The binder covers a patch of a BON domain-containing protein from the Terrabacteria group, where an exposed helix mixes charged and nonpolar side chains beside neighbouring strands and loops. All structures and binding changes here are computed by a model that judges predicted interfaces, and none is measured.

Target sequence: MPYYWTPYPYPHYYWASYGPYVHRITHSDAEIYDEIKNRMLYDPWVDSNLVNVTVHNGVATLTGTVPSLMEKRAAGDDAWDTPGVVDVHNELVVAP

Starting binder: SLSSSEKERARRDASRIIREKIRRFKRDPSEETIREAMREIDDFLDRYPNDKEIYMLEREMRREAFKNGMMDVIEDLMR

Modelled complex:
């Protein structure tokens, strides 16, 4: 059982929302994955069925084959726009 | 390698021009400014396809075009 000691008596609760210093809320890889797929689902430039997404430690990797450069770019944007994403490895292949 | 040094110089030159076009677009949106910025981006990414810095500038230009109802210009350029 881990011990977490901080100078504040309420480390997890107050650390996240204490005073004017608000820490960035972290997102799990599963939450990041879901939001990326949701953005792609509603993006008219992206056929989300063509794009495989994996997320590991906030790094999104996009794989698959898409028909245009515009679709590859739009999918990358959907990933980069997702809160919690640290990096995007866009490995989509364009094959018209 | 020589291509690494060439790439850094090319990126610096392209980035300067693209950032100026984006700043101009934010002050005074026009389709011509989009085409100018995208030309510089495309010239660089044709030579260096996976450059993340120039991709981020392309994304910023595309986002600004979207905010101003000019995505048709982007779509035409990226066919």
């Amino acid at each position: 059982m881990p011990y977490y000691w901080t100078p504040y008596p309420y480390p997890h609760y107050y650390w996240a929302s204490y005073g004017p210093y608000v820490h960035r809320i972290t997102h799990s890889d599963a939450e990041i994955y879901d939001e990326i797929k949701n953005r792609m689902l509603y993006d008219p430039w992206v056929d989300s069925n063509l794009v495989n997404v994996t997320v590991h430690n906030g790094v999104a990797t996009l794989t698959g084959t898409v028909p245009s450069l515009m679709e590859k770019r739009a999918a990358g944007d959907d990933a980069w726009d997702t809160p919690g994403v640290v990096d995007v490895h866009n490995e989509l292949v364009v094959a018209p | 390698s020589l291509s690494s040094s060439e790439k850094e110089r090319a990126r610096r030159d392209a980035s300067r021009i693209i950032r100026e076009k984006i700043r101009r677009f934010k002050r005074d949106p026009s389709e011509e400014t989009i085409r100018e910025a995208m030309r510089e981006i495309d010239d660089f990414l044709d030579r260096y396809p996976n450059d993340k810095e120039i991709y981020m500038l392309e994304r910023e230009m595309r986002r600004e075009a979207f905010k101003n109802g000019m995505m048709d210009v982007i779509e035409d350029l990226m066919r």

Each design edits the incumbent, the best binder so far, and is compared with it.

## Design 1

Q: What does Glu75Leu, in the binder's fourth helix, do?

A: The modelled interaction gets much stronger, making this the incumbent. Glu75 lay against target Trp45, while leucine rests on target Met70, and a nonpolar side chain probably suits these greasy neighbours better. Binder Tyr55 also gains a hydrogen bond to the backbone of target Arg73.

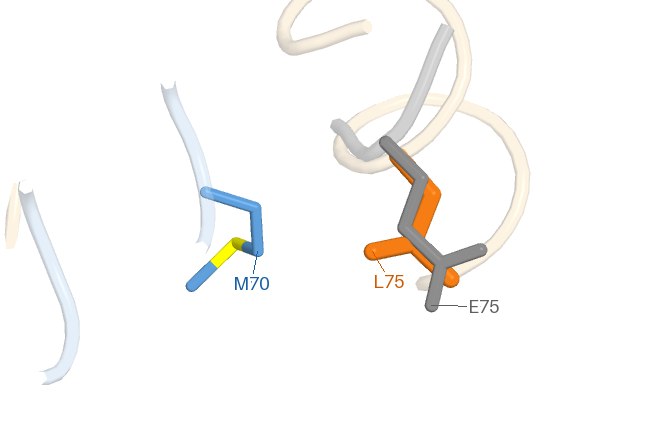
Glu75Leu near target Met70, with the old side chain gray, the new one orange and the target blue. Each close-up shows one of several predicted models, with close polar atoms joined by dashes; some don't hold up in repeat predictions, and the text doesn't count them.

## Design 2

Q: How does Arg62Pro, in the third helix, fare?

A: It greatly weakens the modelled interaction. Arg62 formed a salt bridge with target Asp77, despite sitting near the positive target Arg73. Proline removes that charge and probably distorts the helix, and the binder can no longer be placed reliably.

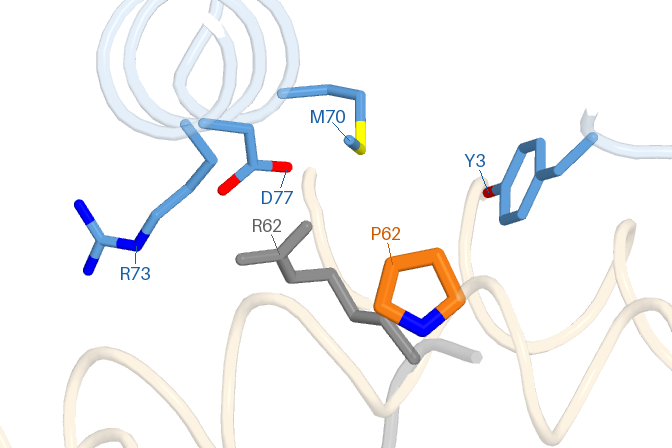
Arg62Pro laid onto the incumbent's pose, with target Met70, Arg73 and Asp77.

## Design 3

Q: What follows from Asn50Asp, in the loop before the third helix?

A: A far weaker modelled interaction. Asn50 touched target His89 and hydrogen-bonded to the backbone of target Asn90. Aspartate keeps no lasting contact, perhaps because it cannot donate a hydrogen bond. Binder Tyr55 loses its new bond too, and salt bridges from binder Lys52 and Arg63 to target Asp87 and Asp81 do not compensate.

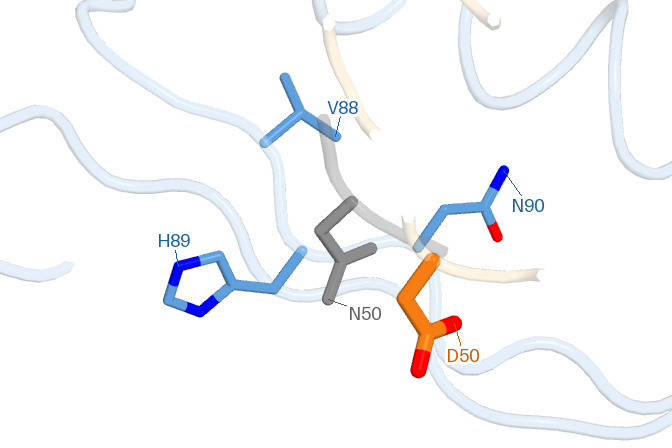
Asn50Asp with target Val88, His89 and Asn90.

## Design 4

Q: What happens with Met78Ile, in the binder's tail?

A: The modelled interaction weakens sharply. Met78 nestled against target Leu69, Met70 and Arg73, with a backbone hydrogen bond to Met70. Isoleucine leaves the binding position uncertain, suggesting that shape matters here as well as greasiness.

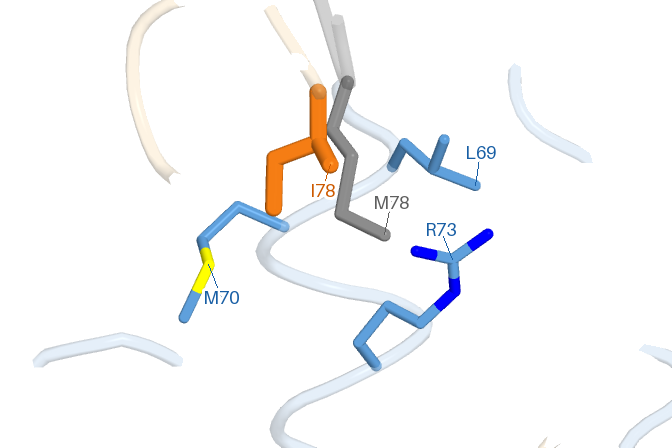
Met78Ile with target Leu69, Met70 and Arg73.

## Design 5

Q: And Lys52Asp + Met71Glu, in the third and fourth helices?

A: Together they make the modelled interaction much weaker. Lys52 leaned on target Trp80, while Met71 had no consistent partner. No dependable pose emerges. Added negative charge may suit this partly acidic surface poorly, but neither edit can be singled out.

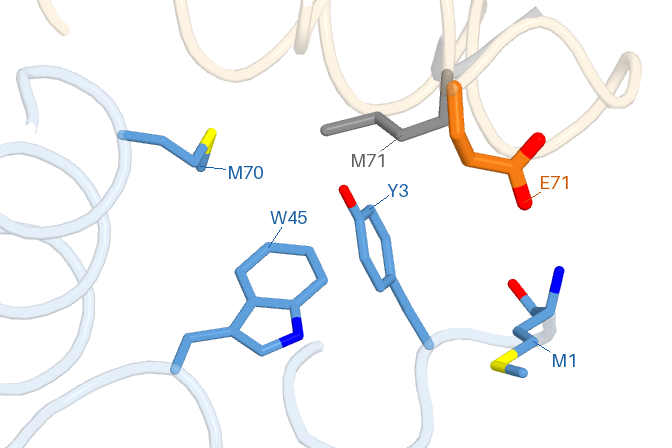
Met71Glu laid onto the incumbent's pose, near target Trp45 and Met70.

## Design 6

Q: What comes of Leu45Ile + Met71Lys, in the second and fourth helices?

A: The modelled interaction is far weaker. Binder Leu45 only grazed target Arg73 and Met71 had no regular contact, so the contacts do not explain why the pose becomes uncertain. The binder's own packing may be disturbed.

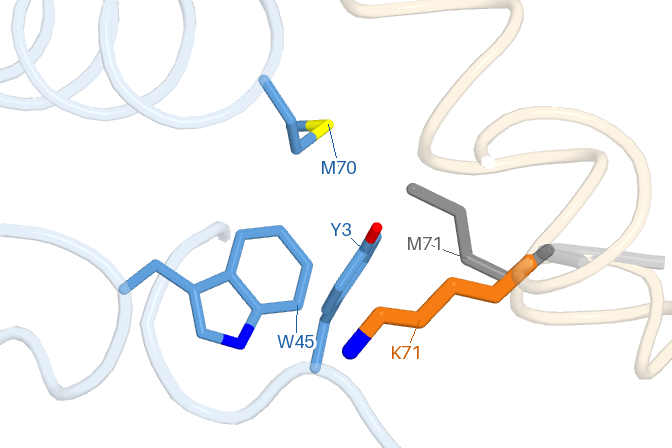
Met71Lys laid onto the incumbent's pose, near target Trp45 and Met70.

## Design 7

Q: How does Met56Glu + Glu58Asp, both in the third helix, compare?

A: The pair weakens the modelled interaction considerably. Glu56 gives up methionine's contact with target Trp80. The shorter Asp58 keeps the salt bridge to target Arg73 but no longer lies against it. The binder moves, gaining a bridge from its Asp42 to Arg73 but losing Arg59's packing against target Asp77 and Met78's backbone bond. Salt bridges apparently cannot replace the lost fit.

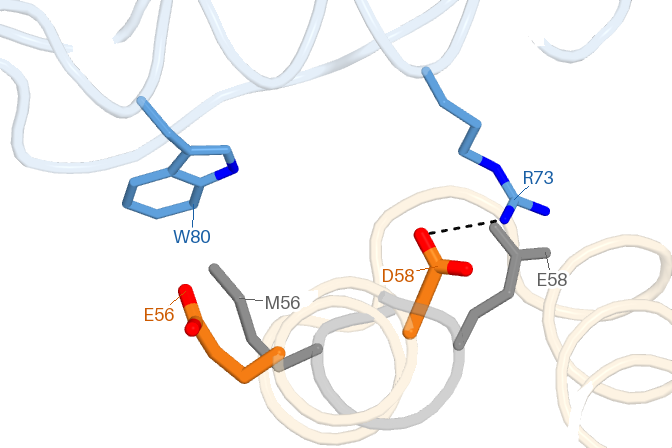
Met56Glu + Glu58Asp with target Arg73 and Trp80.

## Design 8

Q: What is the effect of Tyr55Leu + Arg59Lys, along the same helix?

A: The modelled interaction gets stronger, and both edits enter the incumbent. Leu55 keeps tyrosine's packing against target Arg73 but drops its hydrogen bonds and its contact with target Trp80. Lys59 still touches target Asp77 and pairs with target Asp81, though the bridge to Asp77 goes.

The binder resettles: its Arg62 reaches target Met70, and its Arg79 makes a backbone bond with target Leu69. Binder Asn50 loses its hydrogen bond, and binder Met56 leaves Trp80. This new seating may explain the gain, which cannot be assigned to either edit alone.

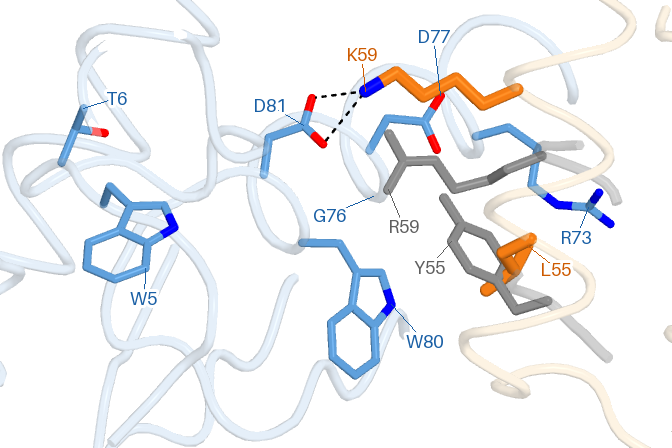
Tyr55Leu + Arg59Lys with target Arg73, Asp77, Trp80 and Asp81.

## Design 9

Q: What does Leu55Ser + Met78Leu, in the third helix and tail, do?

A: It leaves the modelled interaction much weaker, with no trustworthy placement. Leu55 covered target Arg73, and Met78 fitted against target Leu69, Met70 and Arg73. Serine offers little packing surface and leucine adds a branch, so either could be responsible.

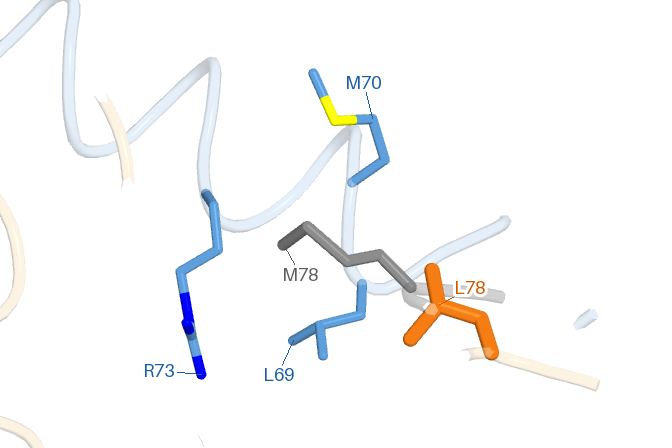
Met78Leu laid onto the incumbent's pose, with target Leu69, Met70 and Arg73.

## Design 10

Q: How does Asn50Trp + Leu75Val, in the loop and fourth helix, turn out?

A: The modelled interaction gets weaker. Where asparagine now only brushed the target, Trp50 lies against target His89 and Asn90 and bonds to the latter's backbone. However, Leu75 now spanned target Trp45 and Met70, and valine reaches only Trp45. That loss may outweigh the gain, though the edits are not separated.

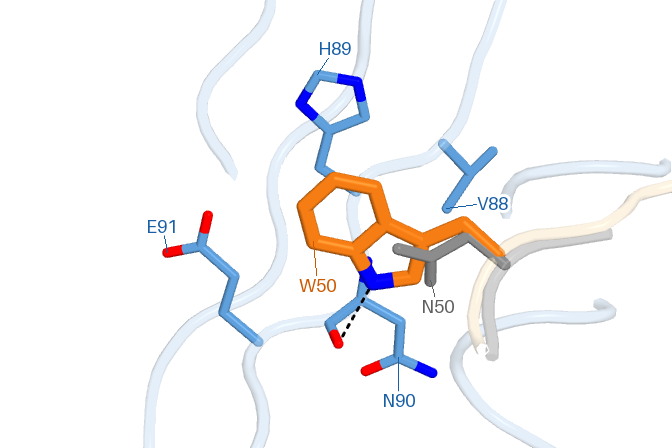
Asn50Trp with target Val88, His89 and Asn90.

## Design 11

Q: What about Glu58Gln, in the third helix?

A: The result is a much weaker modelled interaction. Glu58 lay along target Arg73 and formed a salt bridge with it. Glutamine is similar in size but neutral, and the pose becomes unreliable, pointing to a need for the negative charge.

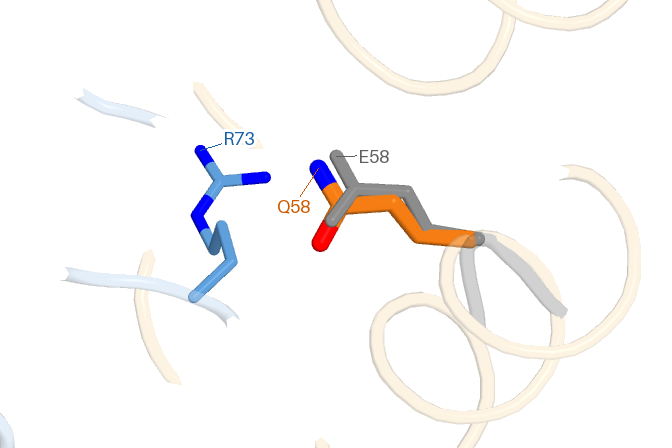
Glu58Gln laid onto the incumbent's pose, with target Arg73.

## Design 12

Q: What happens when the tail takes Met78Phe?

A: The modelled interaction weakens greatly, and no clear pose remains. Met78 had both its side-chain packing and backbone bonds to target Leu69 and Met70. A rigid ring, like branched isoleucine, probably cannot copy methionine's flexible fit.

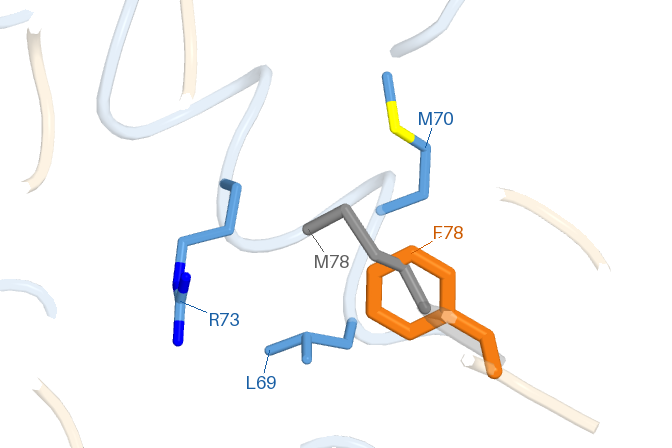
Met78Phe laid onto the incumbent's pose, with target Leu69, Met70 and Arg73.

## Design 13

Q: How does Leu75Phe fare in the fourth helix?

A: It weakens the modelled interaction. Phenylalanine touches target Trp45 and Met70 just as leucine did, so the contacts give no explanation. The ring may simply fit less neatly.

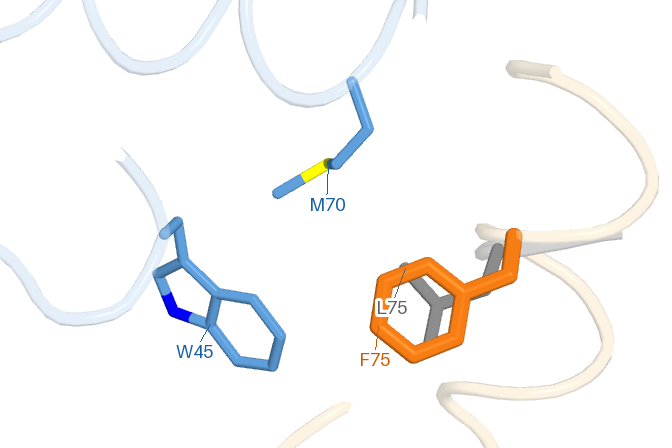
Leu75Phe with target Trp45 and Met70.

## Design 14

Q: What follows from Lys52Arg, early in the third helix?

A: The modelled interaction is essentially unchanged, and the incumbent stays. Arginine rests on target Trp80 as lysine did and adds a hydrogen bond to its backbone. Either long, positive side chain seems to suit the aromatic ring.

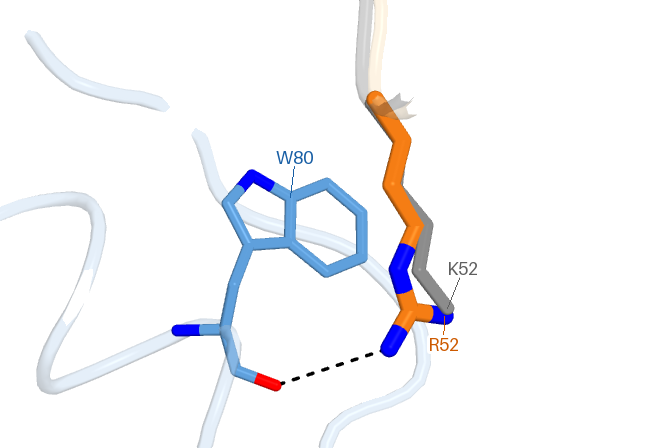
Lys52Arg with target Trp80.

## Design 15

Q: And Leu55Phe, further along that helix?

A: The modelled interaction becomes far weaker. Leucine sat against target Arg73, whereas phenylalanine yields no convincing placement. Tyrosine was accommodated earlier, so bulk alone is an incomplete explanation. A ring here may need tyrosine's hydroxyl or the earlier seating.

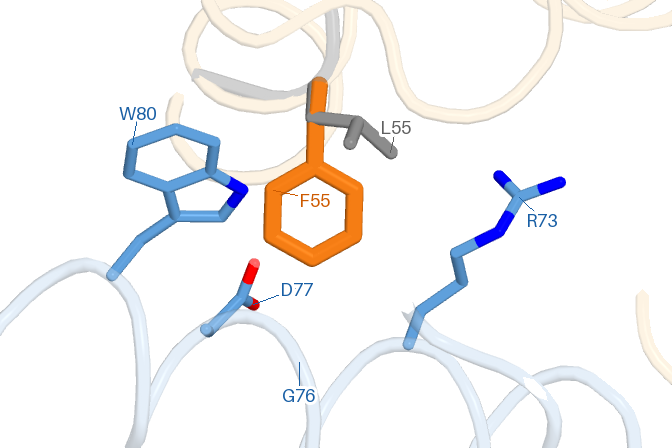
Leu55Phe laid onto the incumbent's pose, with target Arg73, Asp77 and Trp80.

## Design 16

Q: What comes of Glu58Lys + Arg62Gln, both in the third helix?

A: They weaken the modelled interaction severely, leaving the pose unresolved. Glu58 paired with target Arg73, while Arg62 paired with target Asp77 and touched target Met70. Neither replacement can form those salt bridges, and lysine probably repels Arg73.

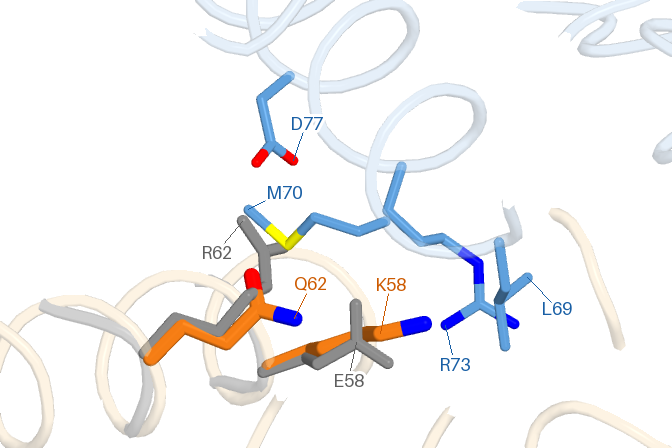
Glu58Lys + Arg62Gln laid onto the incumbent's pose, with target Met70, Arg73 and Asp77.

## Design 17

Q: How does Leu55Lys + Ile74Gln, in the third and fourth helices, compare?

A: Its modelled interaction is much weaker, with no credible pose. Lysine puts a positive charge where leucine met target Arg73. Ile74 only skimmed target Met70, but glutamine could upset the binder's own packing, so the cause is uncertain.

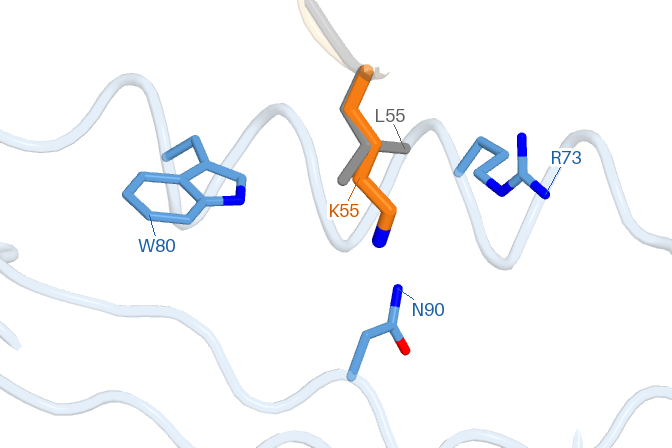
Leu55Lys laid onto the incumbent's pose, with target Arg73, Trp80 and Asn90.

## Design 18

Q: What does Asn50Gln + Leu75Met, in the loop and fourth helix, do?

A: The modelled interaction gets weaker. Gln50 improves on asparagine's glancing contact, meeting target His89 and bonding to the backbone of target Asn90. Met75 keeps leucine's partners, target Trp45 and Met70. These contacts do not account for the decline.

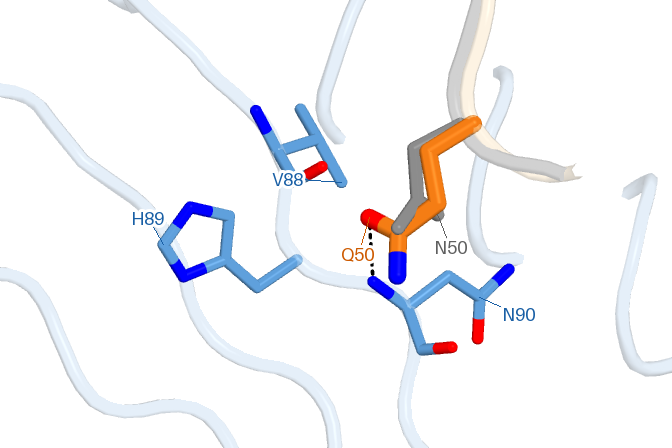
Asn50Gln with target Val88, His89 and Asn90.

## What this target wants

The best binder is design 8, carrying Glu75Leu + Tyr55Leu + Arg59Lys. Its interface is confidently predicted, and its modelled interaction is much stronger than the starting binder's.

Final binder: SLSSSEKERARRDASRIIREKIRRFKRDPSEETIREAMREIDDFLDRYPNDKEILMLEKEMRREAFKNGMMDVILDLMR

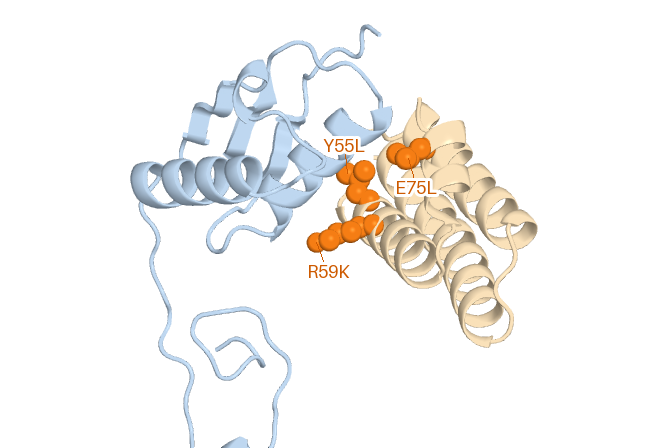
The final complex, with the target pale blue, the binder pale orange and the edited side chains as orange spheres.

The predictions favor nonpolar cover for target Trp45, Leu69 and Met70. Leucine does best at binder position 75, supported by binder Met71. Flexible methionine is preferred at 78, where the tail also forms backbone hydrogen bonds with the target.

Along the binder's third helix, they favor matched charges: Glu58 for target Arg73, Arg62 for target Asp77 and Lys59 for target Asp81. Leucine at 55, introduced together with Lys59, lies against Arg73, and either lysine or arginine at 52 suits target Trp80.

They argue against removing the charge at 58, proline at 62, aspartate at 50, isoleucine at 78, and phenylalanine at 55, 75 or 78. Extra hydrogen bonds or salt bridges are no guarantee of stronger predicted binding.